# Substitutions in a minibinder against Acinetobacter SecB

The binder covers a stretch of β-sheet and adjoining loops on Acinetobacter preprotein translocase subunit SecB, a surface that mixes hydrophobic and charged side chains. The binder itself is a helical protein of 82 residues.

Target sequence: MSVKLLDHKVMRSLVIFNSDLMDFFSKVKTVEDLPLNHEIIQPTDSVDGIYFVHYQFKHEPKLLEDNDEVKELAVIDMFFRFEVIDEEEVEQKLNNCIPSICYPYMRSFLNTLFANSGVEPVYLPLWFYKDS

Starting binder: MTLEERLQEAYDFAYALAEFFYDRLPKDMDKDKALEEAKNMAYESVYATFIKPMEDIGNLKAAQLFREAFEEAFEAYKRSVQ

At the start, binder helix 1 lies across target M11, F52 and F79, while helix 2 meets target I41, H54 and the loop around P43. Every structure and binding effect described here is computed, not measured. Each step alters the working design, meaning the best so far, and only improvements carry forward.

## Step 1. E37I and T49V

E37I with T49V is expected to leave affinity about unchanged. Binder E37 hydrogen-bonds to target T44 and the D45 backbone, but sits near that aspartate's negative charge. Isoleucine keeps only the contact with target P43, so lost bonds and relieved repulsion may offset each other. Binder position 49 grazes the sheet either way.

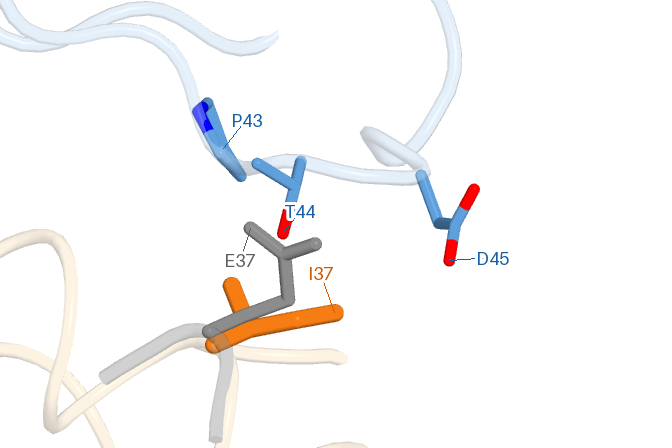
E37I beside target P43, T44 and D45, with the old side chain gray, the new one orange and target residues blue. Each close-up shows one of several predicted models, with close polar atoms joined by dashes; a bond that most other predictions lack is treated as absent in the text.

## Step 2. M41L and T49S

Together, M41L and T49S are expected to reduce affinity. Binder M41 spans target I41, P43 and F52, whereas the shorter leucine misses F52. Serine at binder position 49 remains marginal. Lost reach is a plausible cause, though neither substitution is tested alone.

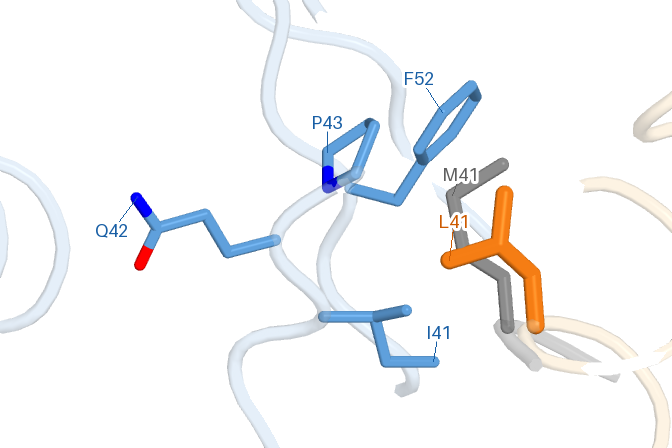
M41L beside target I41, P43 and F52.

## Step 3. E44A and S45M

For E44A with S45M, the prediction is reduced affinity. Alanine removes a negative charge near target E39 but gives up contact with target I41. Methionine reaches that isoleucine, yet forfeits the serine's hydrogen bond to target H54, which may be worth more than added hydrophobic bulk.

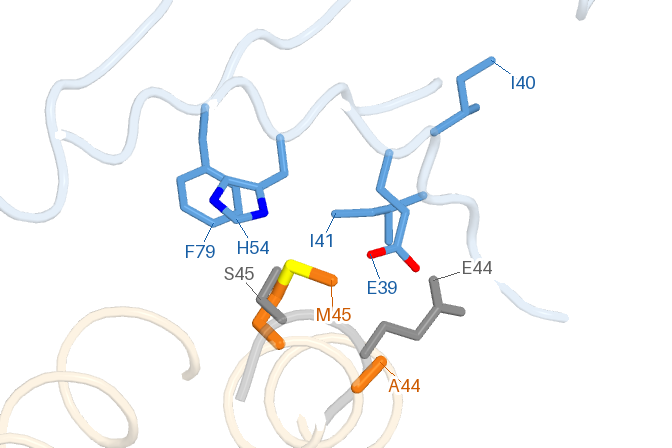
E44A and S45M near target E39, I41, H54 and F79.

## Step 4. F13W and T49L

F13W plus T49L is expected to reduce affinity sharply. Binder F13 ordinarily nestles among target M11, R12, D77 and F79. The variant cannot be placed reliably, so its contacts are unknown. Both new side chains are larger, and either could crowd the sheet.

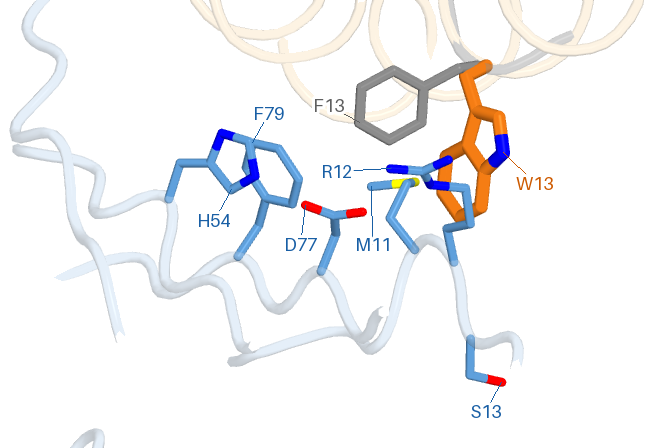
F13W, with the variant laid onto the earlier design's pose, near target M11, R12, D77 and F79.

## Step 5. R6Y and M54E

R6Y and M54E leave predicted affinity much as it was. Binder R6 forms a salt bridge with target E72 but lies near the positive target R12 and K58. Tyrosine exchanges this mixed arrangement for contact with target L73. Binder position 54 lets go of target L64, with no evident net cost for the pair.

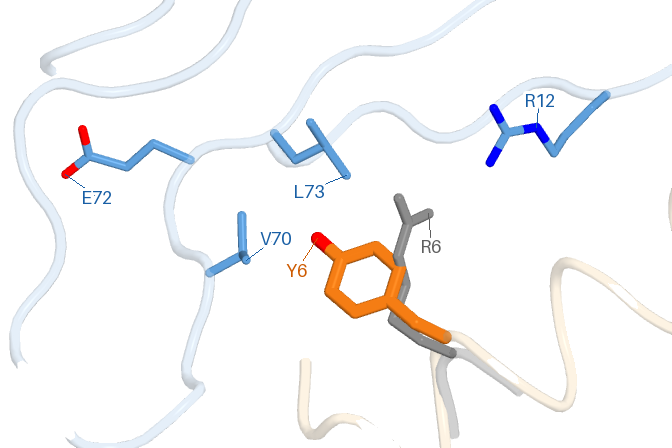
R6Y among target R12, V70, E72 and L73.

## Step 6. F20N and M29R

With F20N and M29R, a large reduction in affinity is expected, and no dependable binding arrangement emerges. Binder F20 covers target K9, M11, F52 and F79, while binder M29 has no consistent partner at this stage. Replacing a broad aromatic ring with a small polar amide is the likelier cause.

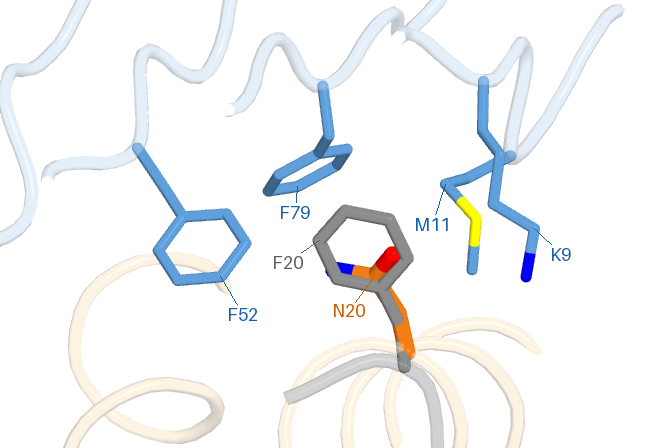
F20N against target K9, M11, F52 and F79.

## Step 7. E37D and E44R

E37D with E44R is expected to enhance affinity. The shorter aspartate keeps the hydrogen bonds to target T44 and no longer sits close to the negative target D45. Arginine turns a like-charge pairing with target E39 into a salt bridge. Either change could help by easing repulsion, and both enter the working design.

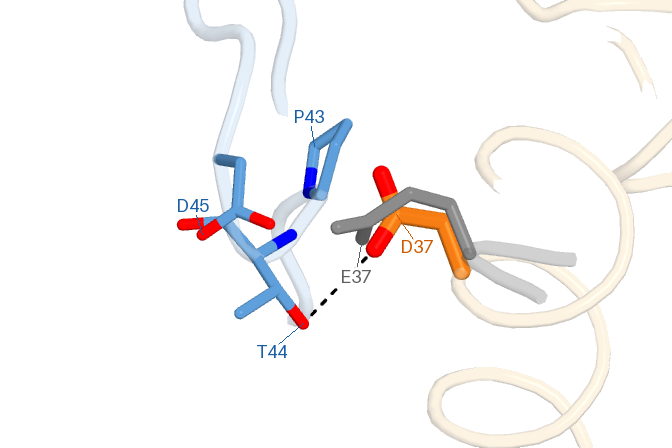
E37D beside target P43, T44 and D45.

## Step 8. R24Y and D37K

Combining R24Y and D37K reduces predicted affinity. Tyrosine still rests on target F52 and R81 but cannot keep the salt bridge to target D7. Lysine gains a bridge to target D45, at the price of packing against target P43 and T44 and a backbone hydrogen bond. The new charge pair apparently cannot cover these losses.

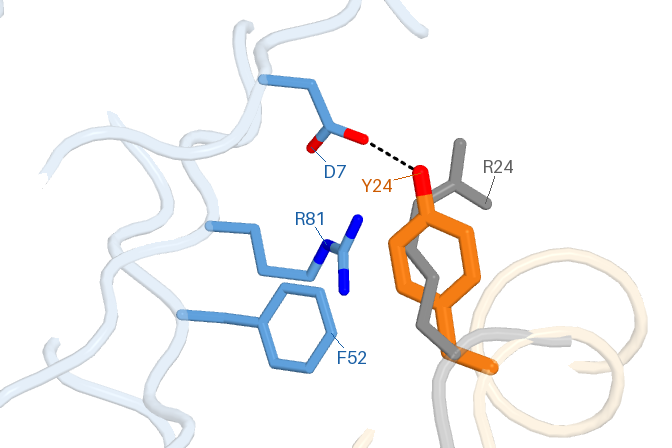
R24Y near target D7, F52 and R81.

## Step 9. R44K and S45V

R44K and S45V are expected to reduce affinity. Lysine here finds no lasting partner, ending the bridge to target E39. Valine retains contact with target F79 but lacks the hydroxyl that bonds to target H54. Step 3 loses the same bond, suggesting that it matters, although both steps also alter binder position 44.

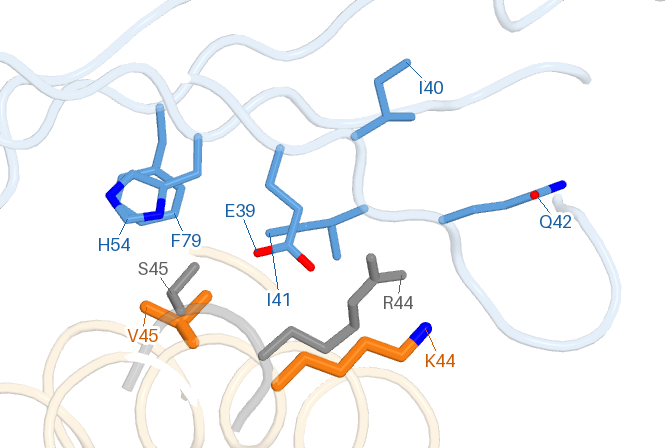
R44K and S45V near target E39, I41, H54 and F79.

## Step 10. M1N and R24D

For M1N with R24D, reduced affinity is expected. Aspartate switches the salt bridge from target D7 to target R81, while the binder's first residue stays peripheral. Binder F13 and A16 lose target M11, and binder M41 loses target F52, so the new pairing may come at the expense of hydrophobic fit.

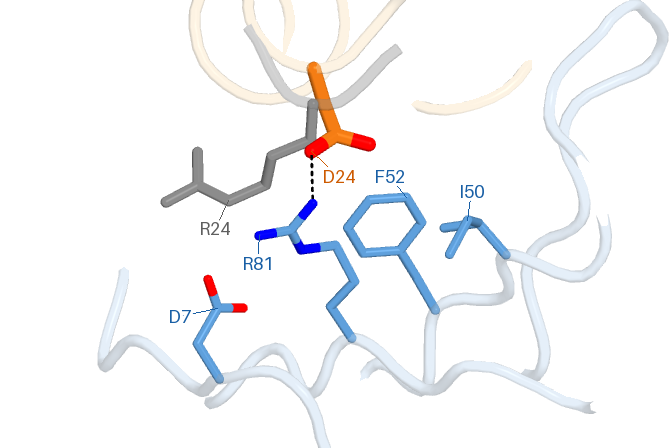
R24D beside target D7, F52 and R81.

## Step 11. E9D and F20V

E9D with F20V is expected to reduce affinity greatly. Aspartate preserves the salt bridge to target R12, but valine reaches only target M11, abandoning K9, F52 and F79. Neighboring helix 1 residues also lose target M11. As in step 6, the missing ring is the probable cause.

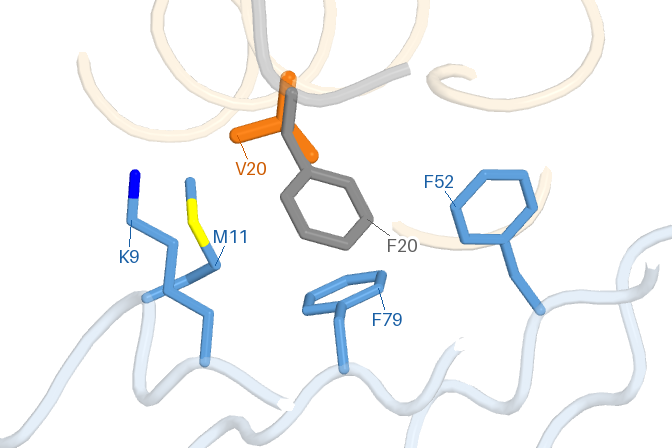
F20V against target K9, M11, F52 and F79.

## Step 12. F21V and L25I

F21V and L25I bring a steep reduction in predicted affinity. Binder F21 leans on target F52 and F79, and valine reaches neither. Binder position 25 shifts from target P43 to target V47. Uncovering the aromatic patch seems the more serious change, though it is not isolated.

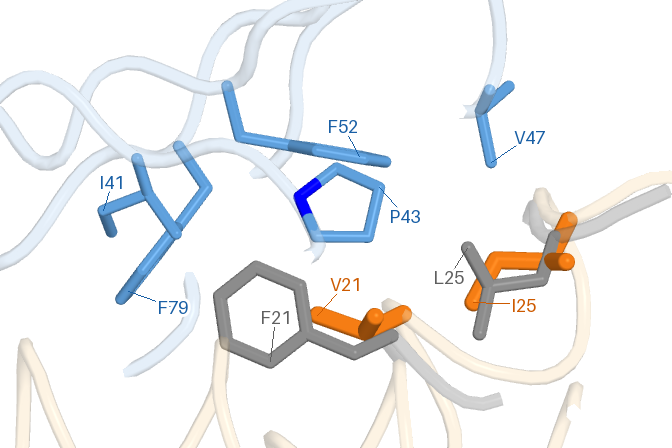
F21V and L25I near target P43, V47, F52 and F79.

## Step 13. A16N and R44K

Together, A16N and R44K are expected to enhance affinity, and both join the working design. Asparagine only brushes target M11, where alanine was in firmer contact. Lysine lies along target E39 and I41 without arginine's salt bridge. These contacts do not explain the gain. Since R44K also appears in step 9, suspicion for that earlier loss shifts toward S45V.

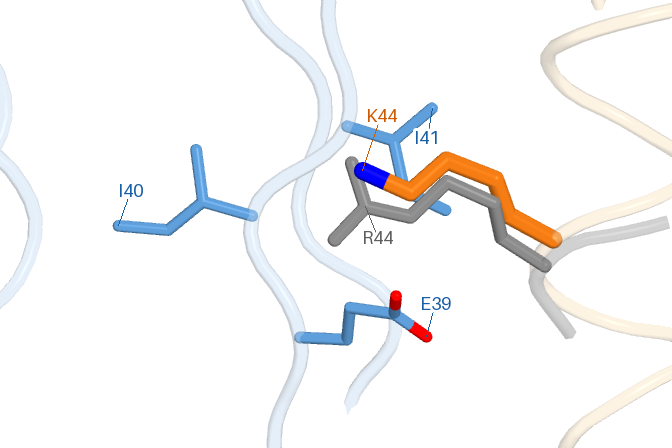
R44K beside target E39, I40 and I41.

## Step 14. P26F and M41Y

P26F plus M41Y is expected to reduce affinity substantially. Phenylalanine loses the proline's contact with target V47. Tyrosine keeps most of methionine's partners and bonds to the target T44 backbone, but binder D37 loses its own bond there, and binder L25 and D37 both leave target P43. The bulkier residues may disturb the fit around this loop.

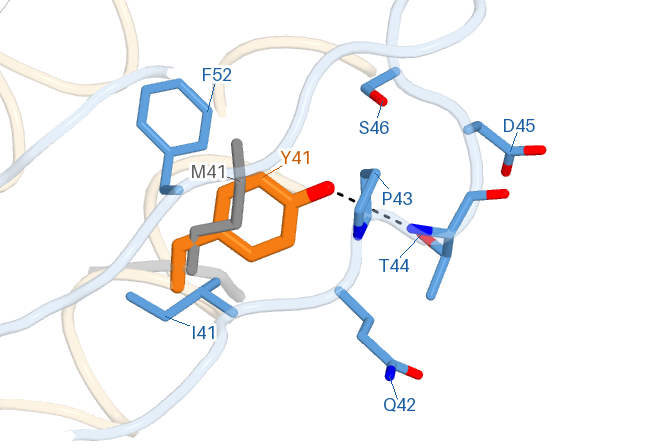
M41Y among target I41, P43, T44 and F52.

## Step 15. K33E and F66L

With K33E and F66L, enhanced affinity is expected, and the working design takes both. Binder position 33 trades a salt bridge with target D45 for a hydrogen bond to target S46. Binder position 66, in helix 3, stays off the interface, so any effect is presumably indirect. The contacts leave the source of the gain unclear.

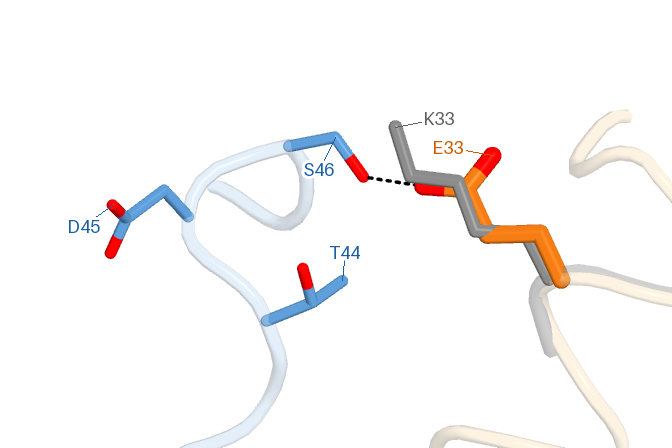
K33E near target T44, D45 and S46.

## Step 16. E9S and D37K

E9S and D37K are expected to reduce affinity. Serine gives up the salt bridge to target R12. Lysine still touches target T44 but loses its backbone hydrogen bond and target P43, as in step 8. The link from binder E33 to target S46 also disappears. Either substitution could be responsible.

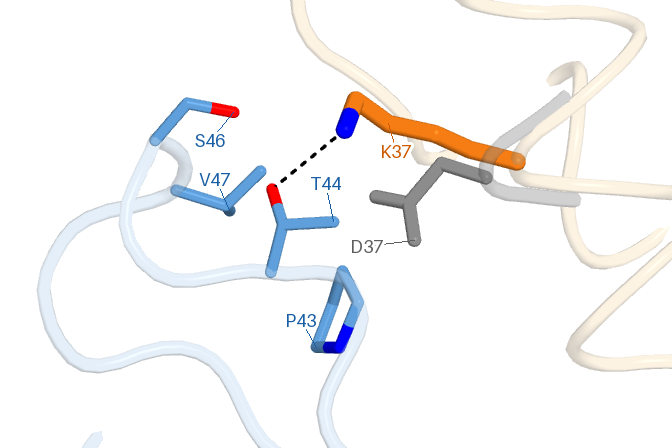
D37K beside target P43, T44, S46 and V47.

## Step 17. N16V and T49L

For N16V with T49L, the prediction is strongly reduced affinity. Valine settles against target M11, and leucine against target H54, while binder S45 loses its packing on that histidine. T49L also features in the large loss of step 4, hinting that leucine is too bulky here.

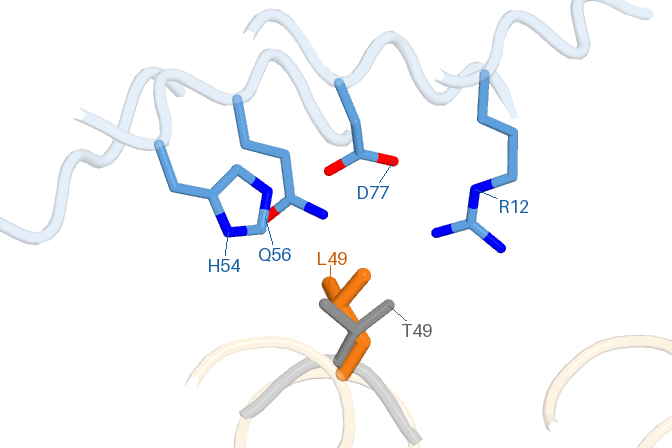
T49L near target R12, H54, Q56 and D77.

## Step 18. N16G and D37E

N16G with D37E is expected to reduce affinity. Glutamate keeps aspartate's contacts and adds a hydrogen bond to target T44, while glycine, like asparagine, hardly meets target M11. The contacts do not account for the loss, though glycine's flexibility could destabilize helix 1.

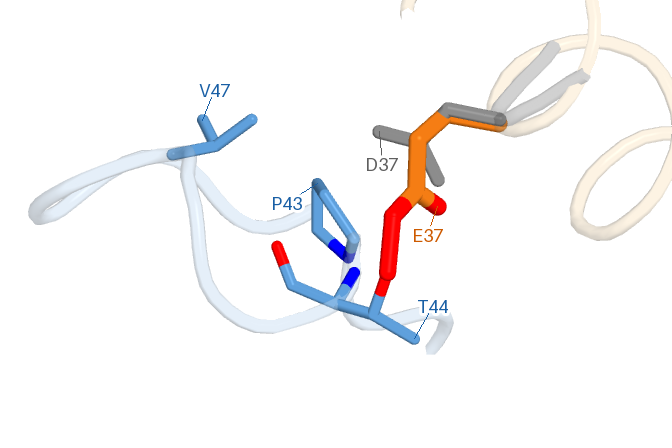
D37E beside target P43, T44 and V47.

## The resulting design

The best design is that of step 15: MTLEERLQEAYDFAYNLAEFFYDRLPKDMDKDEALEDAKNMAYKSVYATFIKPMEDIGNLKAAQLLREAFEEAFEAYKRSVQ

It differs from the start by A16N, K33E, E37D, E44K and F66L. Its interface is confidently modelled, and its predicted affinity is greatly enhanced.

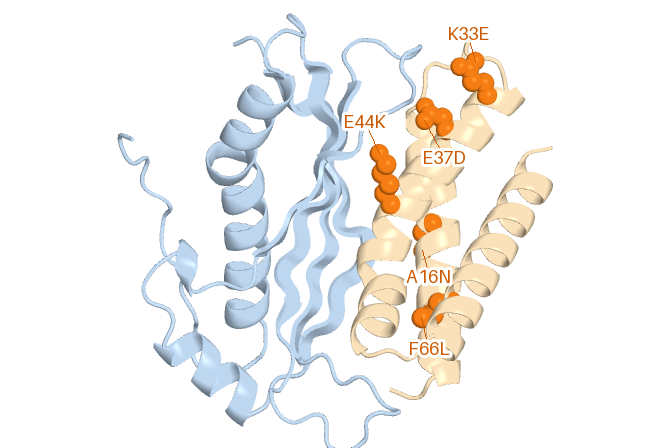
The final complex, with the target pale blue, the binder pale orange and side chains that differ from the start as orange spheres.

## What this target wants from a binder

The predictions favor a hydrophobic core of binder F13, L17, F20, F21 and M41 over target M11, I41, F52 and F79. Phenylalanine appears to suit the aromatic positions, and a long, flexible side chain position 41. Beside them, binder S45 supplies a small hydroxyl for target H54.

Around the rim, the favored design pairs binder R6, E9 and R24 with target E72, R12 and D7 respectively. Acidic binder residues at 33 and 37 hydrogen-bond to target S46 and T44, and a positive residue at binder position 44 avoids repelling target E39.

Because substitutions come in pairs, individual blame remains an inference. With that caution, the predictions argue against shrinking binder F20 or F21, adding bulk at 13, 26 or 41, and placing leucine at 49, lysine at 37 or glycine at 16. They also disfavor replacing binder R24 or S45, even when the replacement offers a new contact.